# Designing a minibinder for the transcriptional regulator YhcF

The target is YhcF, a GntR-family DNA-binding transcriptional regulator from Actinomycetes.

Target sequence: MILSIDLDSEVPIYQQLRDRVVEAIASGELREGSQLPAIRQLGADLGINFHTVNKAYDLLRREGLLRVNRKTGAVIQRDPRSGPPGPGFAPDWEARLGTLLAEAVAHGVPAEEVLERCRGRLAAFAADAEEEPLNRR

Starting binder sequence: SLREELRRRLRRLRRLAERYRREGWIVTPPIAAYFRNGRVIPPYFYARRPNGEEEVVVYSPEEQ

The predicted pose of the binder on its target:
Amino acid sequence: MILSIDLDSEVPIYQQLRDRVVEAIASGELREGSQLPAIRQLGADLGINFHTVNKAYDLLRREGLLRVNRKTGAVIQRDPRSGPPGPGFAPDWEARLGTLLAEAVAHGVPAEEVLERCRGRLAAFAADAEEEPLNRR
Amino acid sequence: SLREELRRRLRRLRRLAERYRREGWIVTPPIAAYFRNGRVIPPYFYARRPNGEEEVVVYSPEEQ
């Protein structure tokens, strides 16, 4: 996975890290059972405070995407093939989606442009899946 | 572009990581990072055996 990071962004670094992991799961670069680096190891590798890495991993754990414990470390808990989302996913996600769409409407972005951009983003995740092709035949 | 090059290298390194996994290693996924200020961390992954043996595997064009 590629960790693109902007140390000067108003977006917290832990949010940027969380977002890159979520994107990697969606693209098939991370699968259920994938082992992530230890918090201190990733912090050292990136030159980022390990508390920042810990906060990103804690977000992922609370969202049901990561399992973290002292003995097994950090492991991806689910991917697109792991079955339907948990019961808490849809309400939280739909609320955030609603706010994001409202921003586009408030800026005068046409609905067809919003839909085209969404389609393009989803298509990008499918294109990355070619690196780890799924056997469908 | 830099992103496209990193993706190509990550894709090749993923194949090597899969070979390590088949040989009994516990591996992380390949990771690269780049920062807006231009700093780049080239592709790598960690490999560990259950006995505690550990390697850091870095992308090499000659081994692809």
């Amino acid at each position: 996975m590629i960790l693109s990071i902007d140390l000067d962004s108003e977006v917290p670094i832990y949010q940027q890290l969380r977002d890159r992991v979520v994107e990697a799961i969606a693209s098939g670069e991370l699968r259920e059972g994938s082992q992530l680096p230890a918090i201190r190891q990733l912090g050292a590798d990136l030159g980022i405070n390990f508390h920042t890495v810990n906060k990103a991993y804690d977000l992922l754990r609370r969202e049901g995407l990561l399992r973290v414990n002292r003995k097994t470390g950090a492991v991806i808990q689910r991917d697109p093939r792991s079955g339907p989302p948990g019961p808490g996913f849809a309400p939280d996600w739909e609320a955030r989606l609603g706010t994001l769409l409202a921003e586009a409407v408030a800026h005068g972005v046409p609905a067809e442009e919003v839909l085209e951009r969404c389609r393009g983003r989803l298509a990008a995740f499918a294109a990355d899946a070619e690196e780890e092709p799924l056997n469908r035949r | 572009s830099l992103r496209e090059e990193l993706r190509r290298r990550l894709r090749r390194l993923r194949r090597l990581a899969e070979r390590y996994r088949r040989e009994g290693w516990i591996v992380t996924p390949p990771i690269a990072a780049y920062f807006r200020n231009g700093r780049v961390i080239p592709p790598y992954f960690y490999a560990r055996r259950p006995n505690g043996e550990e390697e850091v595997v870095v992308y090499s064009p000659e081994e692809q």

All structures and changes in binding described here are computed predictions, not laboratory measurements.

## Trial 1: P30F and Y46Q

In the starting design, which serves as the reference, binder P30 hydrogen-bonds backbone to backbone with target M1. Binder Y46 lies against target Q41 and D45, hydrogen-bonding to the latter. What happens with P30F and Y46Q?

Predicted affinity is far lower, and the model cannot place the binder reliably. Losing proline's rigidity or tyrosine's broad ring could be responsible, but the effects cannot be separated.

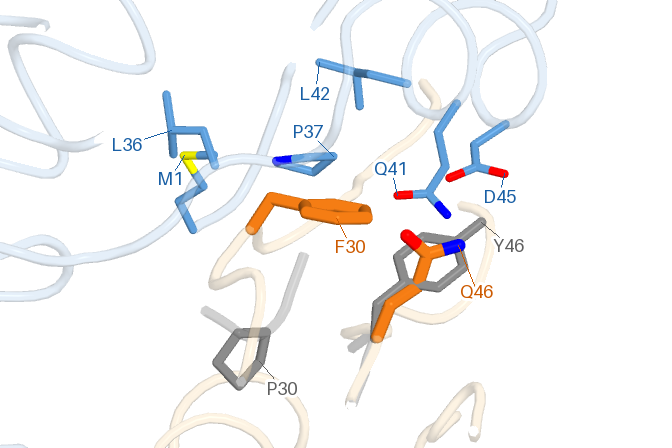
P30F and Y46Q, laid onto the reference pose near target M1, Q41 and D45, with old side chains gray, new ones orange and target residues blue. Only one of the repeated predictions is pictured each time, with dashes for its possible hydrogen bonds; some don't hold up in repeat predictions, and the text doesn't count them.

## Trial 2: A32V and F35N

On the binder's first strand, A32 pairs its backbone with target M1 and L3, while F35 nestles against target I5, L7 and L46. How do A32V and F35N fare?

Predicted affinity is much lower, with no dependable pose. A small polar asparagine probably covers that hydrophobic patch poorly, though valine may contribute too.

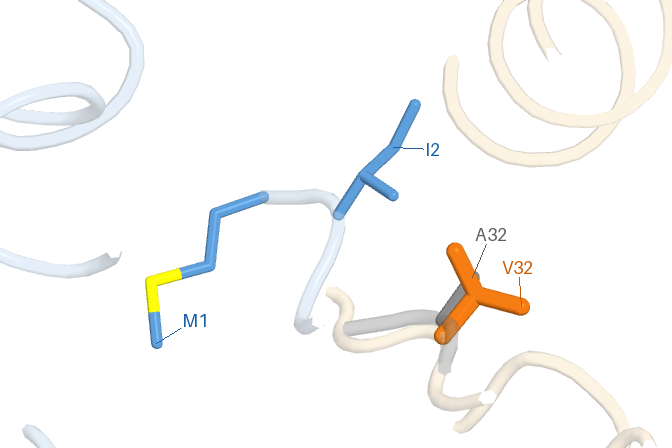
A32V beside target M1 and I2.

## Trial 3: L10K and P29R

Binder L10, in the first helix, rests on target M1 and I2, and the loop residue P29 rests on target L30. What follows from L10K and P29R?

The docking becomes uncertain and predicted affinity is far lower. Both substitutions put a charge where a nonpolar contact was, so either could be costly.

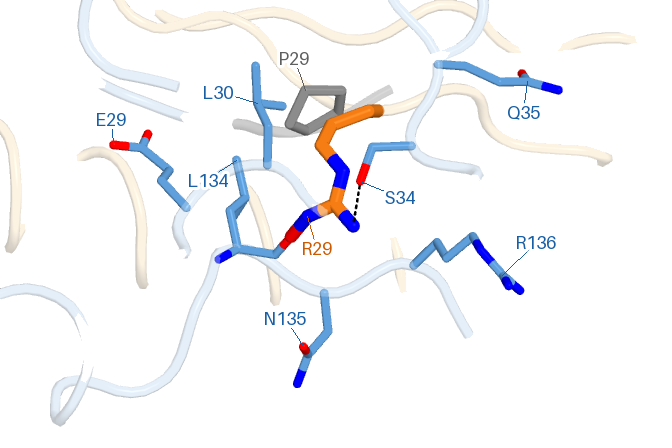
P29R near target E29, L30 and Q35.

## Trial 4: R14K and R36Y

Binder R14, in the first helix, forms a salt bridge with target E132. The binder's loop residue R36 forms one with target D6 and bonds to the backbone of target I5. What do R14K and R36Y do?

Predicted affinity is about the same, and the reference stays. Both salt bridges disappear, and K14 sits near the like-charged target R31. Y36 keeps the backbone bond and still leans on D6, suggesting that these contacts matter more than the charge pairs.

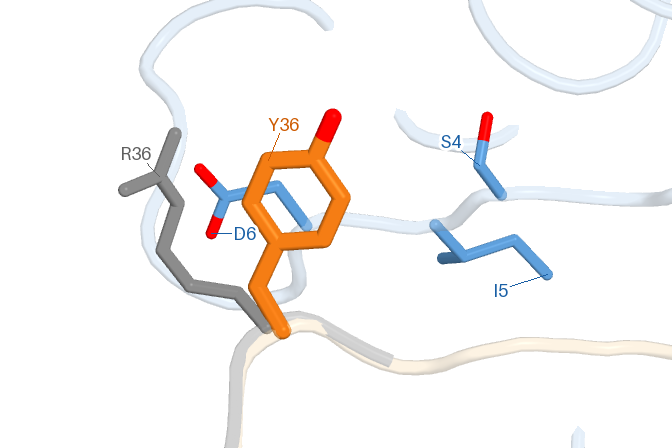
R36Y alongside target S4, I5 and D6.

## Trial 5: A33K

Binder A33, in the first strand, sits against target L3. What is the effect of lysine here?

This substitution alone leaves predicted affinity far lower and the pose unresolved. The likely reason is that a long, charged side chain cannot fit a snug hydrophobic site that suits a methyl group.

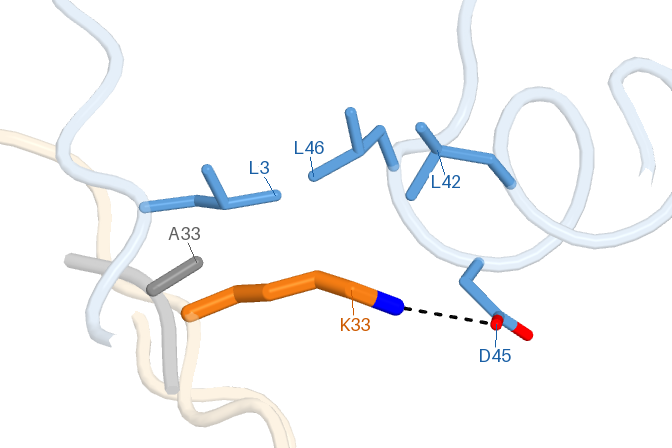
A33K among target L3, L42, D45 and L46.

## Trial 6: I41T and Y46K

Binder I41, on the second strand, contacts target L46, while Y46, on the third, covers target Q41 and D45. How do I41T and Y46K compare with the reference?

Predicted affinity is lower. T41 only grazes target D45 and L46. K46 touches and hydrogen-bonds to Q41 but gives up D45, and binder Y34 loses contact with target S4. Thinner packing on this target helix may explain the decline.

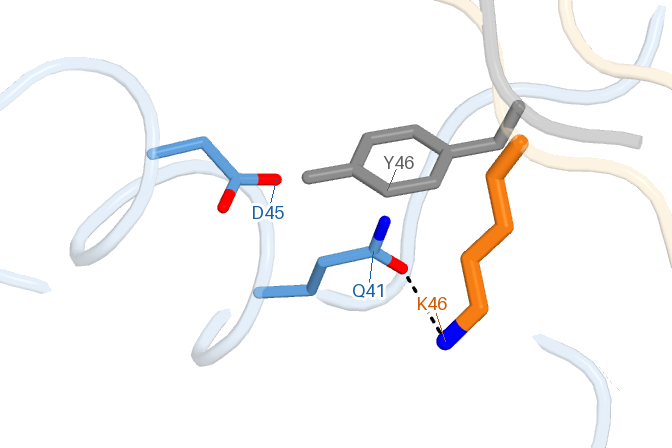
Y46K next to target Q41 and D45.

## Trial 7: F35W

Binder F35 occupies the patch formed by target I5, L7 and L46. What happens when it becomes tryptophan?

The variant has lower predicted affinity and no trustworthy pose. Tryptophan is also aromatic, so its larger size or different shape is the probable difficulty.

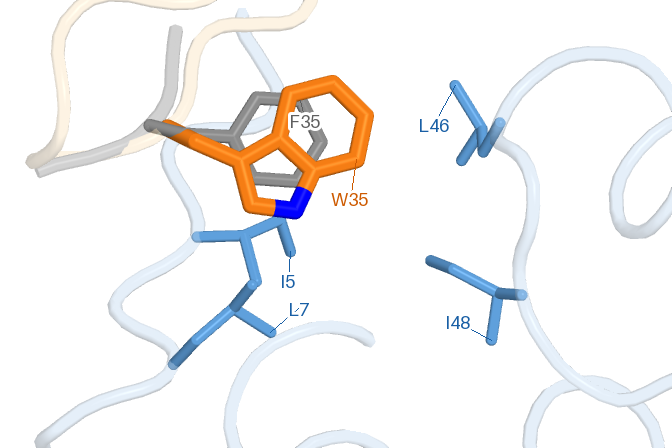
F35W with target I5, L7, L46 and I48.

## Trial 8: A32Y and F35W

Binder A32 pairs with the backbone of target M1 and L3, and F35 meets target I5, L7 and L46. What if A32Y accompanies F35W?

Predicted affinity is far lower, again without a reliable placement. The drop exceeds that for F35W alone, which suggests that tyrosine adds a penalty.

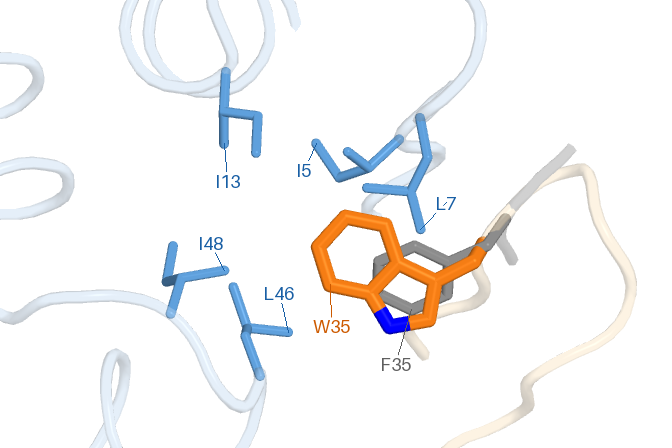
F35W amid target I5, L7, I13 and L46.

## Trial 9: I41R

Binder I41 makes a hydrophobic contact with target L46, next to the acidic D45. How does arginine fare here?

It gives lower predicted affinity. R41 lies along target D45 and hydrogen-bonds to its backbone, but no longer packs against L46. The polar contact apparently does not repay the loss of the nonpolar one.

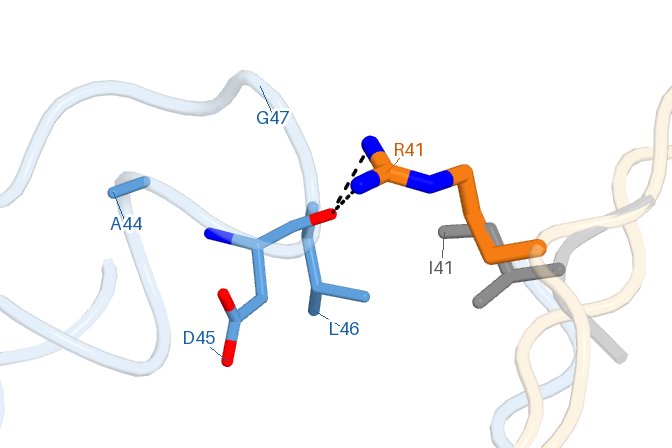
I41R near target D45, L46 and G47.

## Trial 10: T28S and I41R

The binder's loop residue T28 touches target P37, and I41 touches target L46. What comes of pairing T28S with I41R?

Predicted affinity is lower, and the binding arrangement is uncertain. I41R is already unfavorable alone, so any cost of removing threonine's methyl group remains unclear.

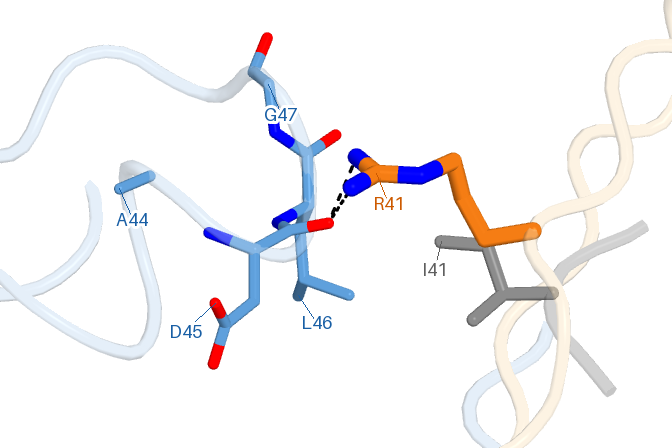
I41R beside target A44, D45 and L46.

## Trial 11: A32Y

Binder A32 engages target M1 and L3 through its backbone. What does tyrosine do here on its own?

Predicted affinity ends up lower, although Y32 retains the same backbone bonds. The contacts do not explain this result, but the bulky ring gains no new partner.

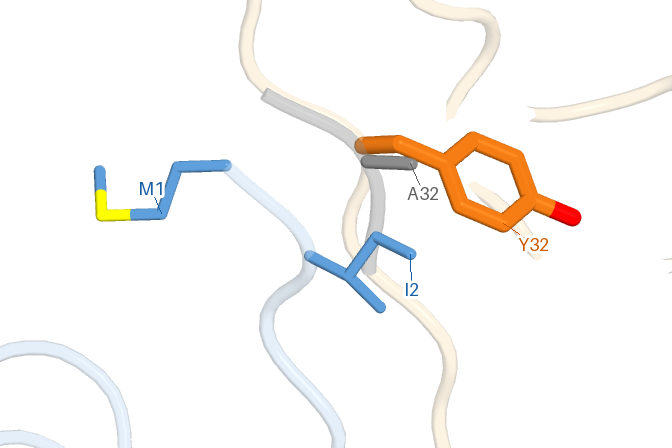
A32Y next to target M1 and I2.

## Trial 12: R11H

Binder R11, in the first helix, just brushes target E131. Does histidine change anything?

Predicted affinity is essentially unchanged, so the reference stands. H11 has no lasting contact with the target, suggesting that the original touch contributes little.

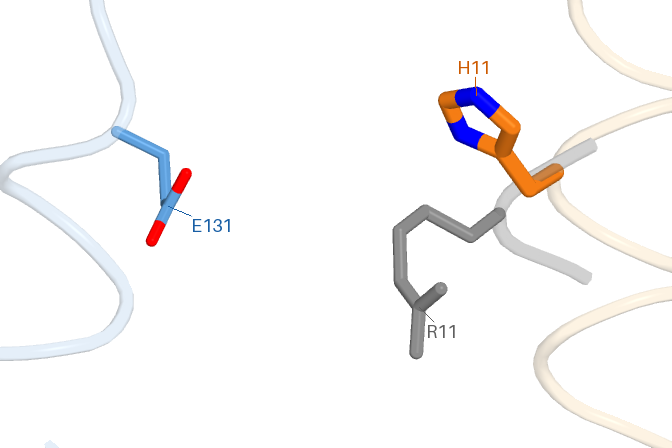
R11H near target E131.

## Trial 13: E4R and Y34I

Binder E4, in the first helix, has no persistent target contact. Y34, in the first strand, lies over target I2 and S4 and pairs with the backbone of target L3 and I5. What results from E4R and Y34I?

Predicted affinity is higher, and this variant becomes the reference. I34 keeps the backbone pairing and the I2 contact, while binder R3 gains a hydrogen bond to target S4. Isoleucine favors strands and may leave room for R3. R4 makes no steady contact, but it could act through charge, so neither substitution can take sole credit.

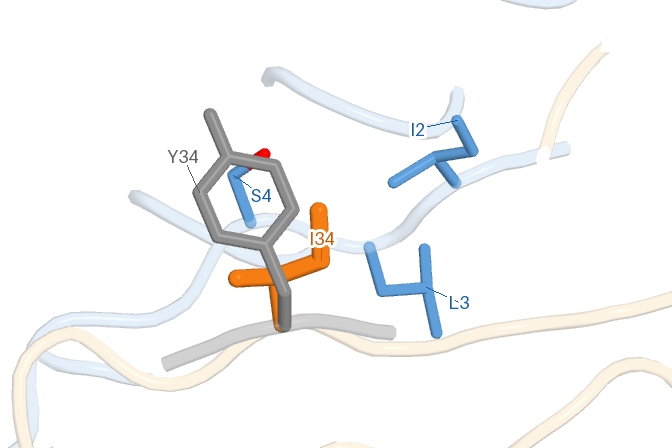
Y34I against target I2, L3 and S4.

## Trial 14: R39W and I41M

On the binder's second strand, R39 hydrogen-bonds to the backbone of target L46, and I41 presses against that same residue. How do R39W and I41M perform?

Predicted affinity is much lower, and no convincing pose emerges. Tryptophan may be unable to reproduce arginine's bond, and flexible methionine may pack less well than isoleucine. Their shares are unknown.

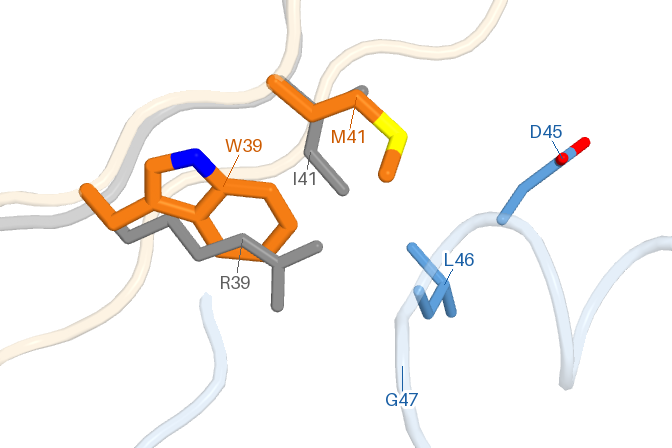
R39W and I41M around target D45, L46 and G47.

## Trial 15: I26T and V56K

The binder's loop residue I26 rests on target Q35, while V56, on the fourth strand, has no steady partner on the target. What do I26T and V56K bring?

The pair gives higher predicted affinity and is carried into the new reference. K56 forms a salt bridge with target D45, and binder E54 recovers a hydrogen bond to target Q41 seen in the starting design. T26 only skims Q35. The added polar contacts are a plausible cause, though neither substitution is tested alone.

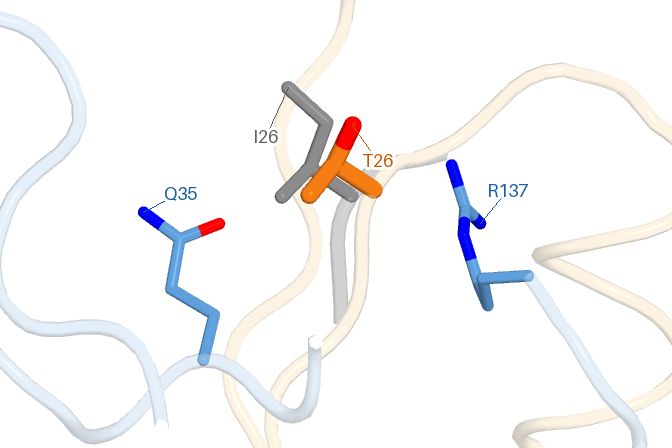
I26T near target Q35 and R137.

## Trial 16: I34Y and F35N

Binder I34 touches target I2 and pairs with the target's backbone, while F35 covers target I5, L7 and L46. What happens with I34Y and F35N?

Predicted affinity is far lower. Y34 regains contact with target S4, but N35 scarcely reaches I5 and L7 and leaves L46. Binder R3 and R39 lose their hydrogen bonds to target S4 and L46, respectively. Uncovering the hydrophobic patch is probably the main cost, although the return to tyrosine may add to it.

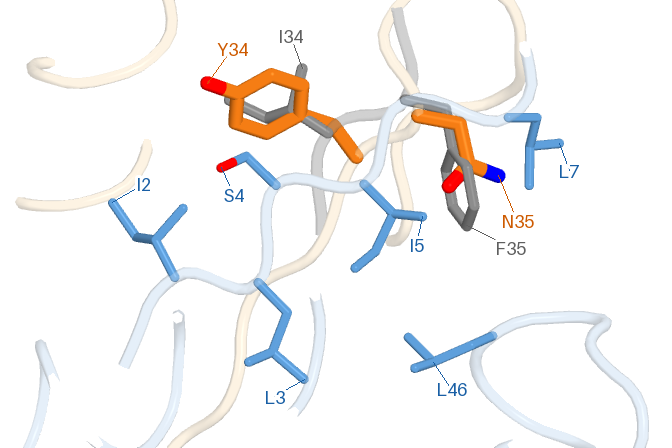
I34Y and F35N with target I2, S4, I5, L7 and L46.

## Trial 17: E18D

Binder E18, in the first helix, hydrogen-bonds to target N135. What does shortening it to aspartate do?

Predicted affinity holds about level, and the reference is retained. D18 makes no regular target contact, so this bond near the target's C-terminus seems dispensable.

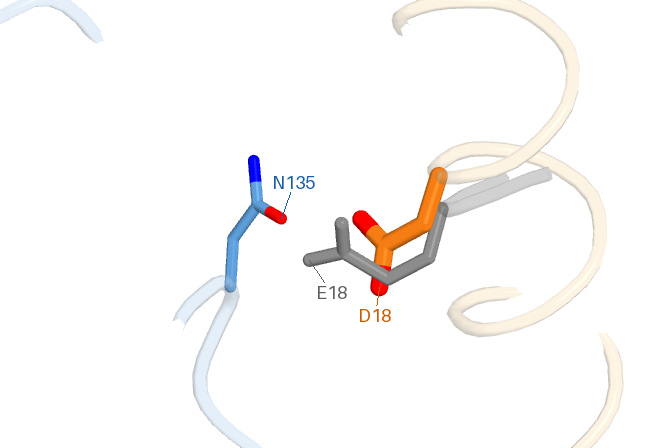
E18D near target N135.

## Trial 18: L6Y and F35E

In the reference, the binder's helix residue L6 lightly touches target I2, and F35 sits on target I5, L7 and L46. How do L6Y and F35E fare?

The result is far lower predicted affinity, with the binder's position in doubt. Burying a carboxylate among hydrophobic side chains is probably costly, while the role of Y6 is unresolved.

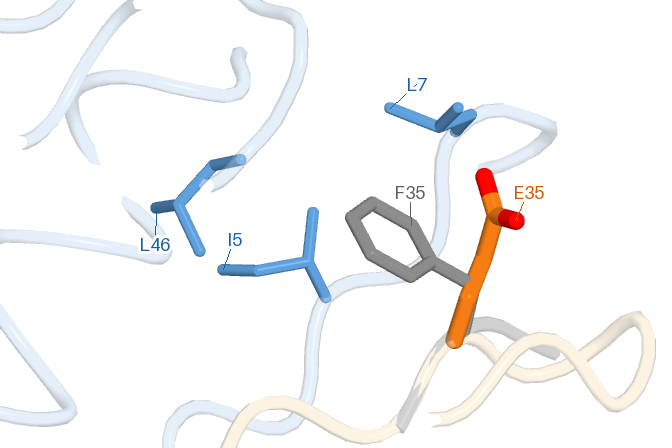
F35E facing target I5, L7 and L46.

## Trial 19: P29A

Binder P29, in the loop before the first strand, leans on target L30. What is the effect of alanine?

Predicted affinity is higher, making this the new reference. A29 trades the L30 contact for a hydrogen bond with the backbone of target Q35. Binder T28 gains packing against target L36, and binder L6 settles onto target I2. Unlike proline, alanine has a backbone NH to donate, which probably helps seat the loop. Arginine has one too, so the result in trial 3 may reflect its bulk and charge or the accompanying L10K.

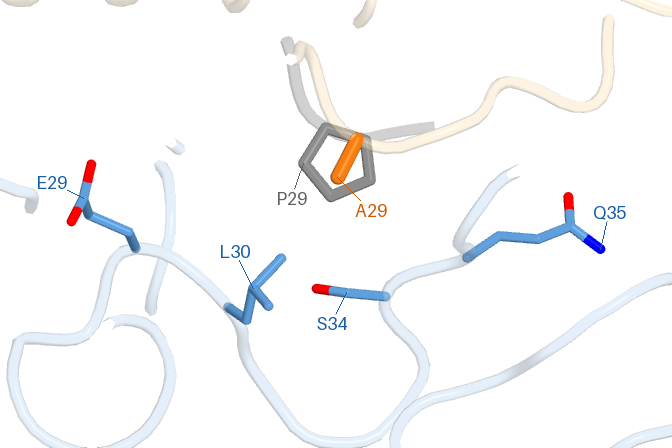
P29A near target E29, L30, S34 and Q35.

## The final design

The best design overall carries E4R, I26T, P29A, Y34I and V56K. Its predicted affinity is far higher than the starting design's, and its interface is modelled with confidence.

Final binder sequence: SLRRELRRRLRRLRRLAERYRREGWTVTAPIAAIFRNGRVIPPYFYARRPNGEEEKVVYSPEEQ

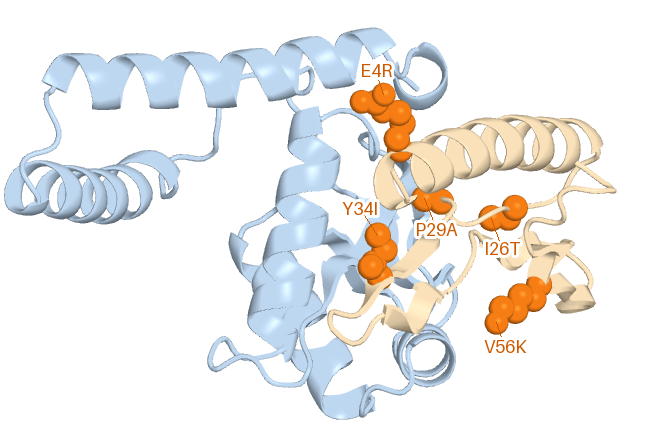
The final complex, with the target pale blue, the binder pale orange and side chains that differ from the start as orange spheres.

## What this target wants from a binder

The predictions favor a binder that pairs backbone to backbone with target M1, L3 and I5, using positions 30, 32, 34 and 36. Along this stretch they favor alanine at 32 and 33 and phenylalanine at 35, against target I5, L7 and L46. Binder L10, I31 and I34 add hydrophobic cover for the target's N-terminal strand, and alanine at 29 allows a backbone bond to target Q35.

Against the target's helix, the favored arrangement has binder I41 and R39 on L46, with binder Y44, Y46 and K56 engaging D45 and E54 bonding to Q41. Support for several of these comes only from paired substitutions or modelled contacts. The side chains at binder positions 11, 14, 18 and 36 appear more forgiving.

The predictions argue against tyrosine at binder position 32, lysine at 33, a larger, polar or charged replacement at 35, and trading the hydrophobic contact at 41 for a polar one.